# Swapping side chains on a nanobody against YgiN

The starting design is a nanobody modelled against the bacterial quinol monooxygenase YgiN. All structures and outcomes here are model predictions, not experimental results.

Target sequence: MVKLAILAKLEAKPGKENELAELLINALPLVQQELGTVSWYALKLGPTTFGIFDTFESEESRQTHLSGKLVAALMSAADDLFEPEPSIELAEIIAFK

Starting nanobody: QVQLVESGGGLVRTGGSLRLSCAASGSKSRFYLFKWYRQAPGLQREWIATIIFNGVTDYASSVEGRFTGSRENEETVYLYLNNLEPEDTAVYYCEVFLMSTGESYWGQGTQVTVSS

This is the structural model for those sequences.
Amino acid sequence: MVKLAILAKLEAKPGKENELAELLINALPLVQQELGTVSWYALKLGPTTFGIFDTFESEESRQTHLSGKLVAALMSAADDLFEPEPSIELAEIIAFK
Amino acid sequence: QVQLVESGGGLVRTGGSLRLSCAASGSKSRFYLFKWYRQAPGLQREWIATIIFNGVTDYASSVEGRFTGSRENEETVYLYLNNLEPEDTAVYYCEVFLMSTGESYWGQGTQVTVSS
Repeated sequence: MVKLAILAKLEAKPGKENELAELLINALPLVQQELGTVSWYALKLGPTTFGIFDTFESEESRQTHLSGKLVAALMSAADDLFEPEPSIELAEIIAFK
Repeated sequence: QVQLVESGGGLVRTGGSLRLSCAASGSKSRFYLFKWYRQAPGLQREWIATIIFNGVTDYASSVEGRFTGSRENEETVYLYLNNLEPEDTAVYYCEVFLMSTGESYWGQGTQVTVSS
């Protein structure tokens, strides 16, 4: 049963929108190795704005994700692809299907 | 050559408070994640708090409501320990994650002792 989530919003730098989209698409194998990440969605919210929504059953799984290879890969590309300090919200899931 | 120094530990009575600090130096890179752990004698190291580069925090259930993390600046975070109990006695450690590589670094720890 999922209980926790992360909601992130990434703003692509001008001219980097397609590269950011490709990075997110190509990141899927990294997150698939994370057994504790129950679902993971990369979202296009607008022409330059992207989101990531992911879900976890435990705090331990969420912490493993935050310090995992996917997040490290995103942060190492941050200076090239998206504006500094993406929005990151830690959430409790109060309903799901 | 990132160096981490935890400080602020000490002896306090039950119900007391302390402020721990974790200061990183010797790096020109930014850090995106700071984690606090503790280790009591004979036990495994326990995650207790995370501070994300934008100041967002998360806590283990064992300390939520009593401990508060905050980011002072690019290189320093605090952990405020309130309503301390003898079970909080441990060496407290900080782990930081380097933005450019994702590698993490640890400090030497700071001792917190809570007496009844």

Numbering runs sequentially along each chain, without an antibody scheme.

The binder's CDR1 lies against the target's helical surface: Y32 meets V71 and M75, L33 meets L66 and S67, and R30 forms a salt bridge with D79. In CDR2, I52, F53 and V56 cover the target's strand residues I88 and L90, while D58 sits among E59, R62 and Q63. CDR3 places F97 against the target's S67 and M99 against M75.

## F97H

Predicted affinity rises with F97H. The smaller, more polar ring still rests against the target's S67 and may suit that hydroxyl better. Elsewhere, the binder's R30 gains a salt bridge with E85, and its N54 hydrogen-bonds to the backbone of I88. H97 is carried forward.

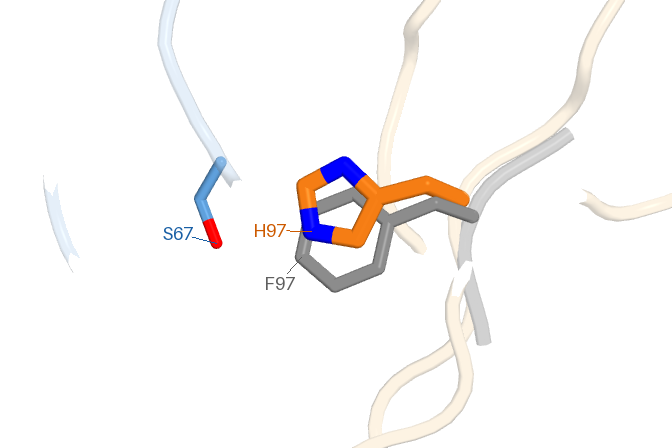
F97H beside the target's S67, with the old side chain gray, the new one orange and target residues blue. The close-ups each come from a single predicted structure, whose polar contacts are dashed; the description keeps to bonds found in a majority of the models.

## V56I+T57V

V56I+T57V is predicted to be harmful. Both CDR2 positions keep their relationship to the target's L90, with 56 against it and 57 grazing it. The binder's I52 loses contact with I88, however, which may outweigh new hydrogen bonds to the target's E59 and Q63.

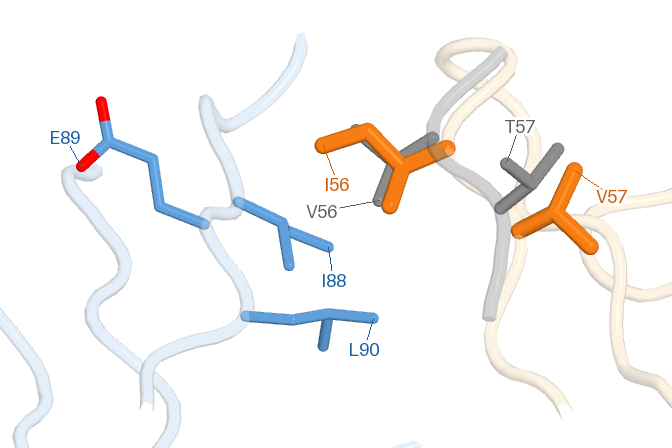
V56I+T57V near the target's I88, E89 and L90.

## I52L+L98D

With I52L+L98D, predicted affinity falls sharply. The binder's I52 nestles against the target's L66, I88 and L90, whereas leucine only brushes I88, suggesting that branching matters. Position 98 has no lasting target contact either way, but its new charge could disturb CDR3, so neither swap can be singled out.

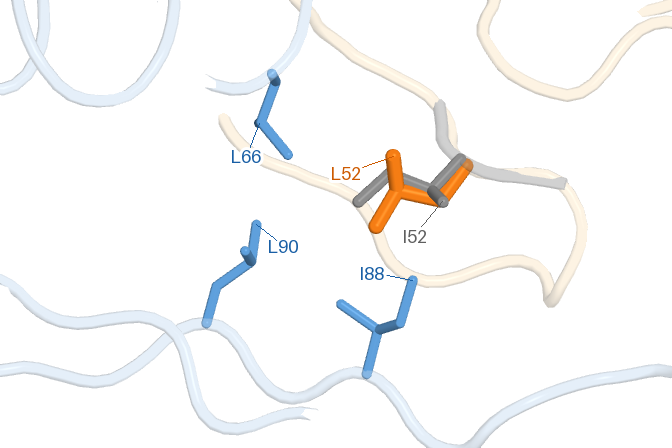
I52L with the target's L66, I88 and L90.

## G102R

G102R is predicted to be strongly deleterious. Glycine hardly reaches the target's A72, while arginine lies against both K69 and A72. The cost may lie elsewhere: the binder's I52 leaves L90, and N54 loses its hydrogen bond to the I88 backbone.

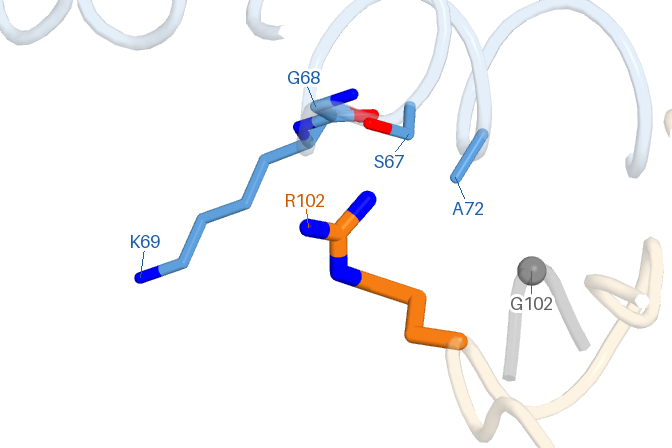
G102R beside the target's S67, G68, K69 and A72.

## Y32S+H97F

The Y32S+H97F variant is far less likely to bind, by the model, which cannot place it reliably. Serine removes the ring that covers the target's V71 and M75, and phenylalanine undoes the earlier swap beside S67. Since the starting design docks with F97, losing Y32 probably contributes.

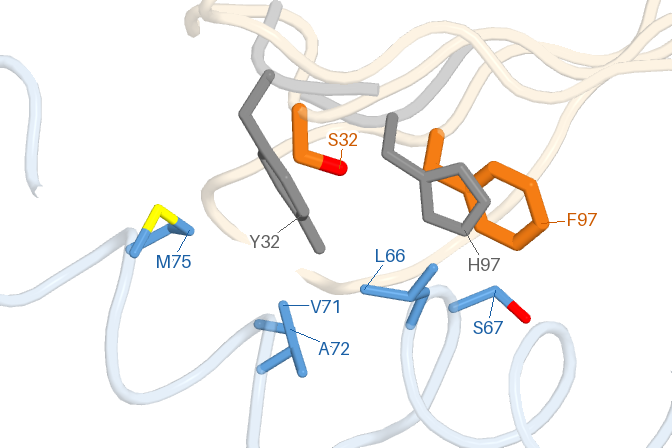
Y32S+H97F with the target's L66, S67, V71, A72 and M75.

## R30L+D58Q

R30L+D58Q is predicted to destabilize the complex severely, leaving no dependable binding geometry. The swaps remove the charges behind salt bridges at opposite ends of the site: the binder's R30 with D79 and E85, and its D58 with R62. Their separate effects are unknown.

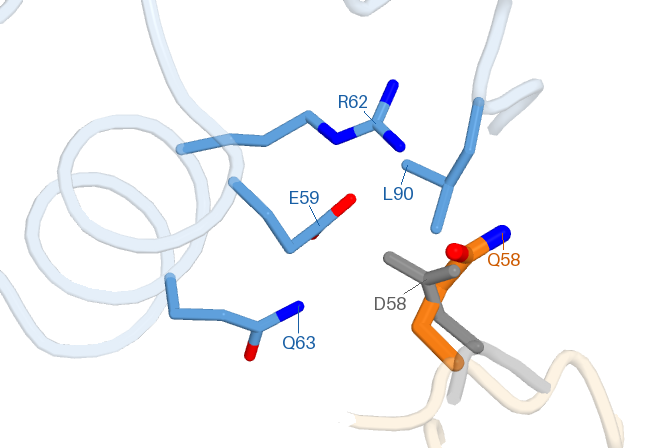
D58Q among the target's E59, R62, Q63 and L90.

## D58Y

Predicted affinity falls steeply with D58Y. Tyrosine stays against the target's L90 and hydrogen-bonds to its backbone, but gives up aspartate's bonds to R62 and Q63. The neighboring binder residue I52 also loses L90, so the large ring may displace CDR2.

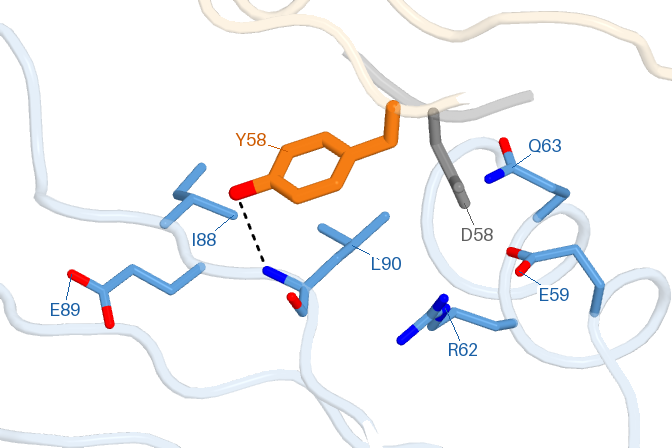
D58Y with the target's E59, R62, Q63 and I88 to L90.

## F31Y+G102R

F31Y+G102R is predicted to be beneficial. F31 has no consistent target contact, but Y31 settles against the target's M75, A78, E85 and P86. R102 runs along G68, K69 and A72 and hydrogen-bonds to the S67 backbone, while the binder's S100 engages M75 and S76.

G102R alone fares badly on the same background, so the tyrosine appears to make the difference, though it is never tested without the arginine. Both swaps join the best design so far.

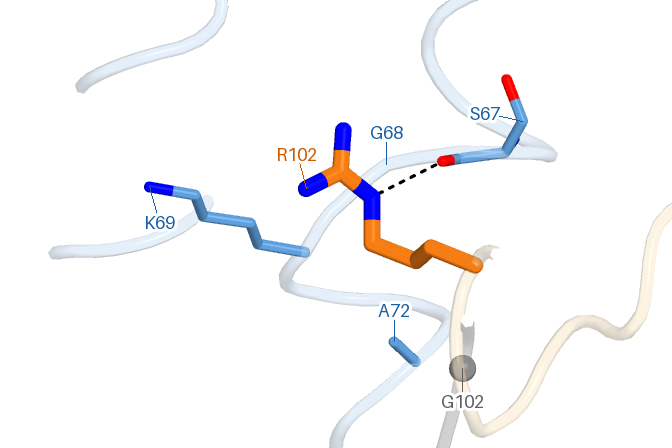
G102R against the target's S67, G68, K69 and A72.

## S100R

S100R is predicted to be neutral. Arginine keeps contact with the target's M75 and S76, trades a hydrogen bond with S76 for one to the M75 backbone, and adds a salt bridge with D79. Competition from water may make that bridge worth little. S100 stays.

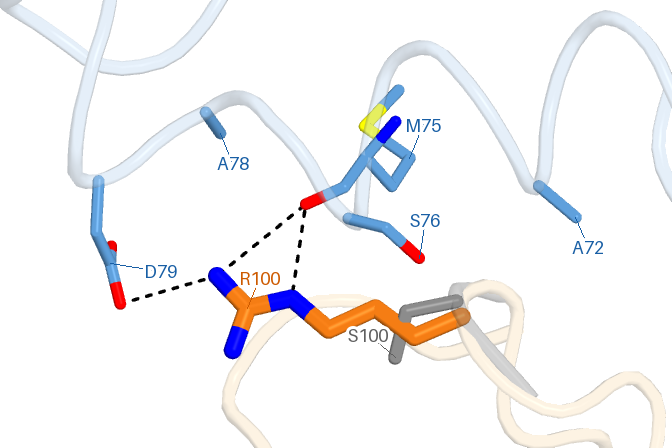
S100R near the target's A72, M75, S76, A78 and D79.

## Y31K

By the model, Y31K makes binding much less likely, and no trustworthy arrangement emerges. Although the target's acidic D79 and E85 are nearby, a flexible lysine apparently cannot replace the flat ring lying across M75, A78 and P86.

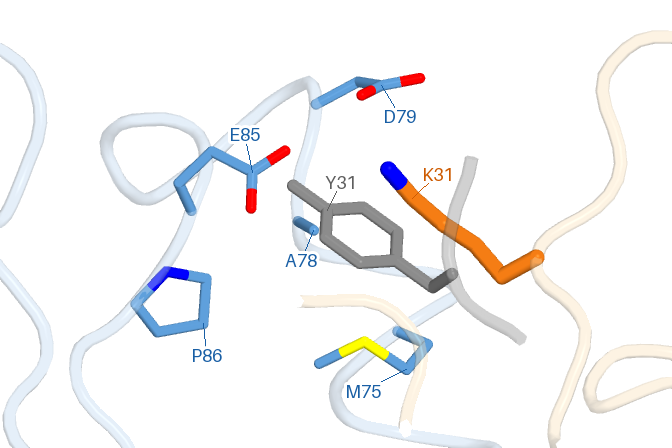
Y31K with the target's M75, A78, D79, E85 and P86.

## I52T

Predicted affinity falls with I52T. Isoleucine contacts the target's I88 and L90, while threonine only skims L90. It keeps the branching but is shorter and polar, probably a poor match for this greasy strand surface.

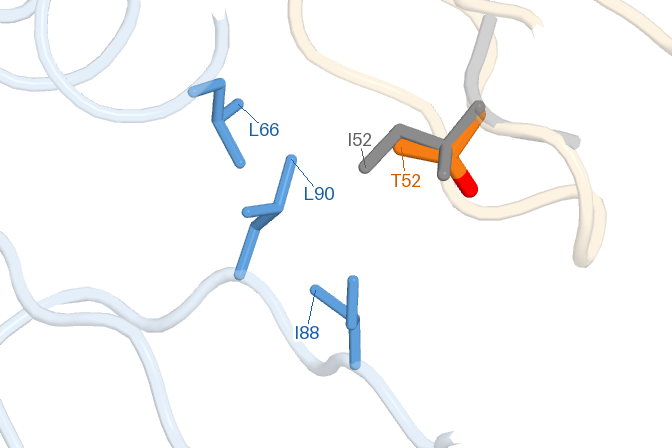
I52T facing the target's L66, I88 and L90.

## F53I

F53I is predicted to be very harmful. Phenylalanine spans the target's M75, E85 and I88, but isoleucine retains only a faint contact with E85. The binder's Y31 also loses M75, A78 and E85, suggesting that F53 helps hold the tyrosine in place.

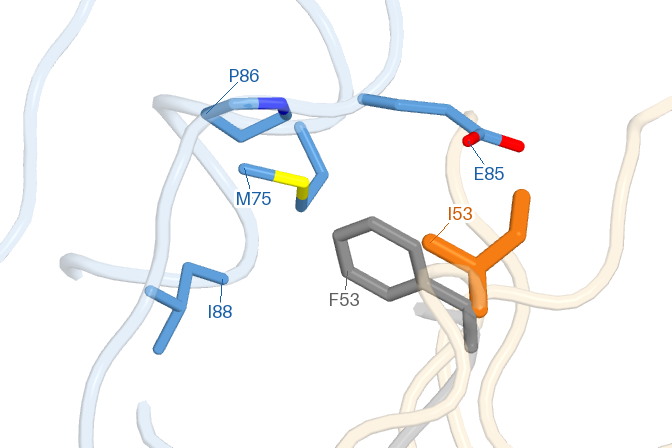
F53I with the target's M75, E85, P86 and I88.

## D58S+S100A

D58S+S100A is predicted to stabilize the complex. S58 keeps the hydrogen bond to the target's Q63, giving up the R62 salt bridge and L90 contact but also removing a negative charge beside E59. A100 preserves serine's contacts with M75 and S76, including a hydrogen bond made through its own backbone. Relief of repulsion is a plausible reason, but neither swap is isolated. Both are kept.

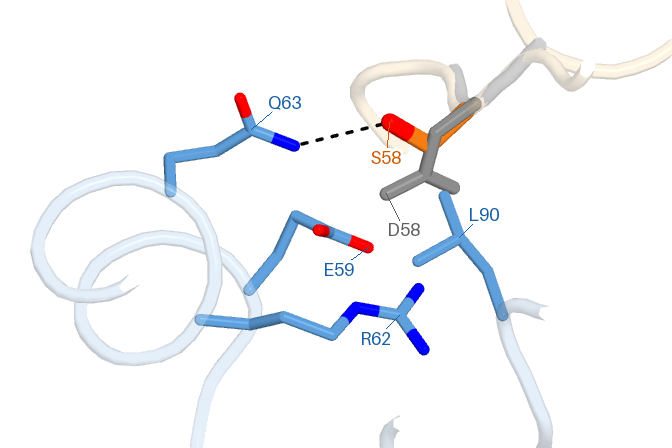
D58S among the target's E59, R62, Q63 and L90.

## R30F+T57D

Predicted affinity drops a long way with R30F+T57D. By now R30 only grazes the target's E83 and E85, and phenylalanine finds no stable partner. Position 57 remains marginal to L90. These small changes explain little, although the binder's F53 also loses M75 and its V56 loses L90.

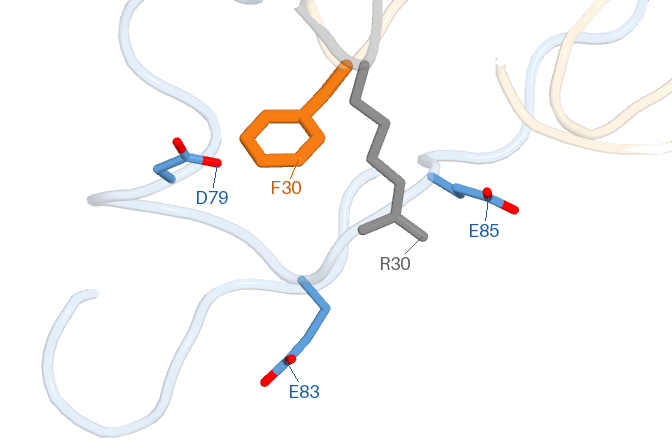
R30F near the target's D79, E83 and E85.

## L33S

The model rates L33S as strongly deleterious. Leucine rests against the target's L66, whereas serine makes no lasting contact, and the binder's I52 slips off L90. L33 probably completes a hydrophobic cluster that serine is too small and polar to fill.

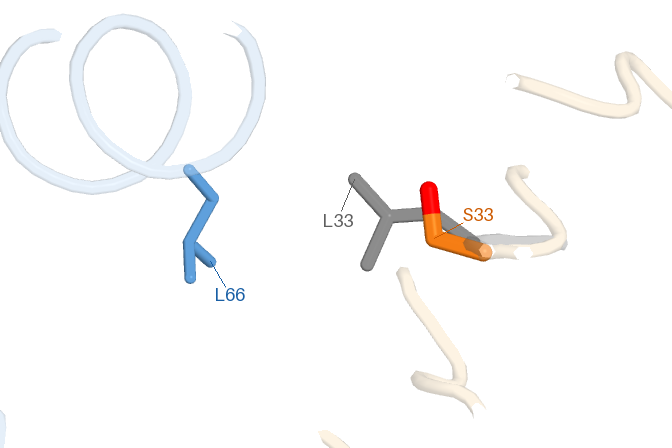
L33S opposite the target's L66.

## Y31R+K35V

Y31R+K35V is predicted to destabilize the complex. Arginine keeps the target's M75 and forms salt bridges with D79 and E85, but loses A78 and P86. Valine drops K35's slight contacts with Q63 and S67. The new bridges apparently do not repay the combined losses.

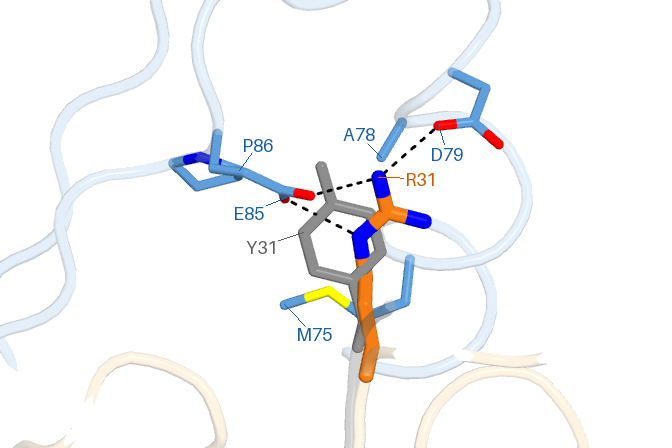
Y31R with the target's M75, A78, D79, E85 and P86.

## Y31L+A100S

A large fall in predicted affinity follows Y31L+A100S. Leucine holds none of tyrosine's target contacts, and S100 only brushes M75 and S76. The binder's R102 also loses its hold on S67 and G68. Serine at 100 works in an earlier best design, making the missing ring the likelier cause.

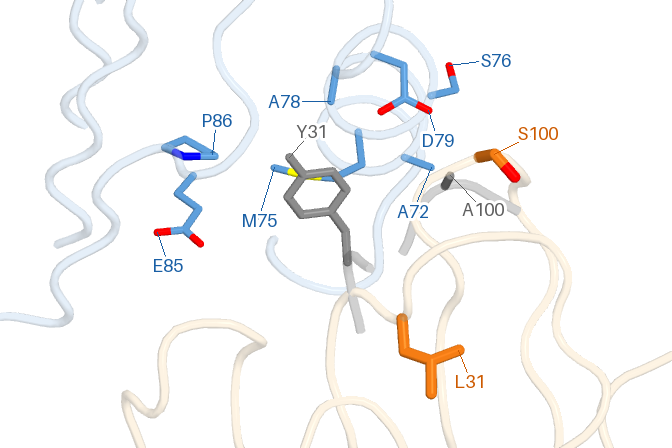
Y31L+A100S along the target's A72, M75, S76, A78, D79, E85 and P86.

## Y31E+K35R

Y31E+K35R leaves the nanobody far less likely to bind, according to the model. Of tyrosine's target partners, glutamate keeps only M75, and it brings negative charge near D79 and E85. R35 hydrogen-bonds to the target's Q63 and S67, which lysine hardly reaches, but this does not rescue the variant.

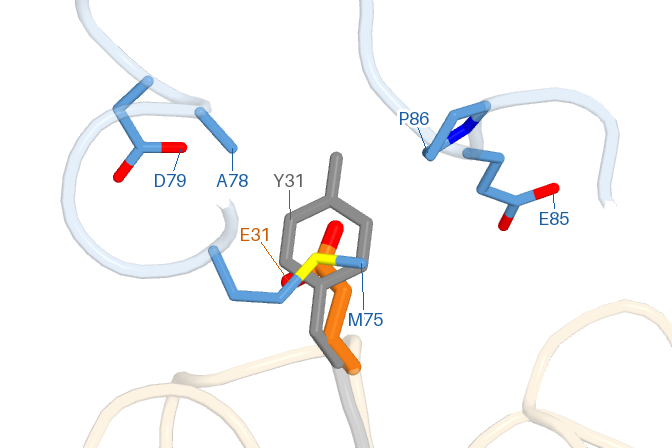
Y31E near the target's M75, A78, D79, E85 and P86.

## S58G

S58G is predicted to be deleterious. Glycine loses the hydrogen bond to the target's Q63 and only grazes L90. Both swaps away from aspartate, to serine and to glycine, remove its charge, so serine's advantage probably comes from its hydroxyl or its less flexible backbone.

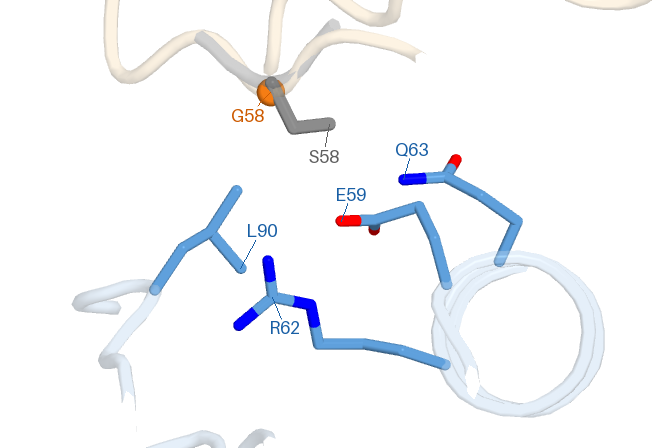
S58G beside the target's E59, R62, Q63 and L90.

## What the target wants from a binder

The overall best design carries F31Y+D58S+F97H+S100A+G102R. Its predicted affinity is far above the starting design's, and its interface is modelled with confidence.

Final nanobody: QVQLVESGGGLVRTGGSLRLSCAASGSKSRYYLFKWYRQAPGLQREWIATIIFNGVTSYASSVEGRFTGSRENEETVYLYLNNLEPEDTAVYYCEVHLMATRESYWGQGTQVTVSS

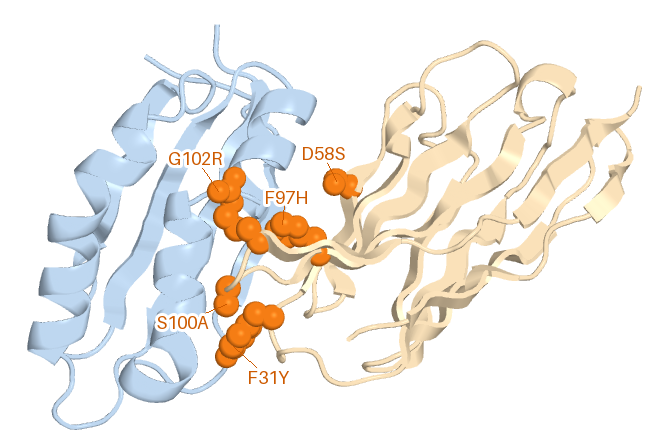
The final complex, with the target pale blue, the binder pale orange and side chains that differ from the start as orange spheres.

The predictions favor aromatic rings at binder positions 31 and 53: tyrosine over the target's M75, A78, E85 and P86, and phenylalanine reaching from M75 to I88. Beside them, they favor well-fitted aliphatic side chains, with L33 against the target's L66 and I52 across L66, I88 and L90.

At the polar part of the site, the model prefers the binder's small, uncharged S58 bonding to Q63, and H97 beside S67. Position 100 accommodates alanine, serine or arginine against the target's M75 and S76. R102 along the target's S67 to A72 is favored only in combination with Y31.

The predictions argue against charged or aliphatic replacements for the binder's Y31, smaller side chains at 33, 52 or 53, and tyrosine or glycine at 58. No variant that adds a salt bridge to the target's D79 improves predicted binding, so preserving the fit of the aromatic and aliphatic side chains comes first.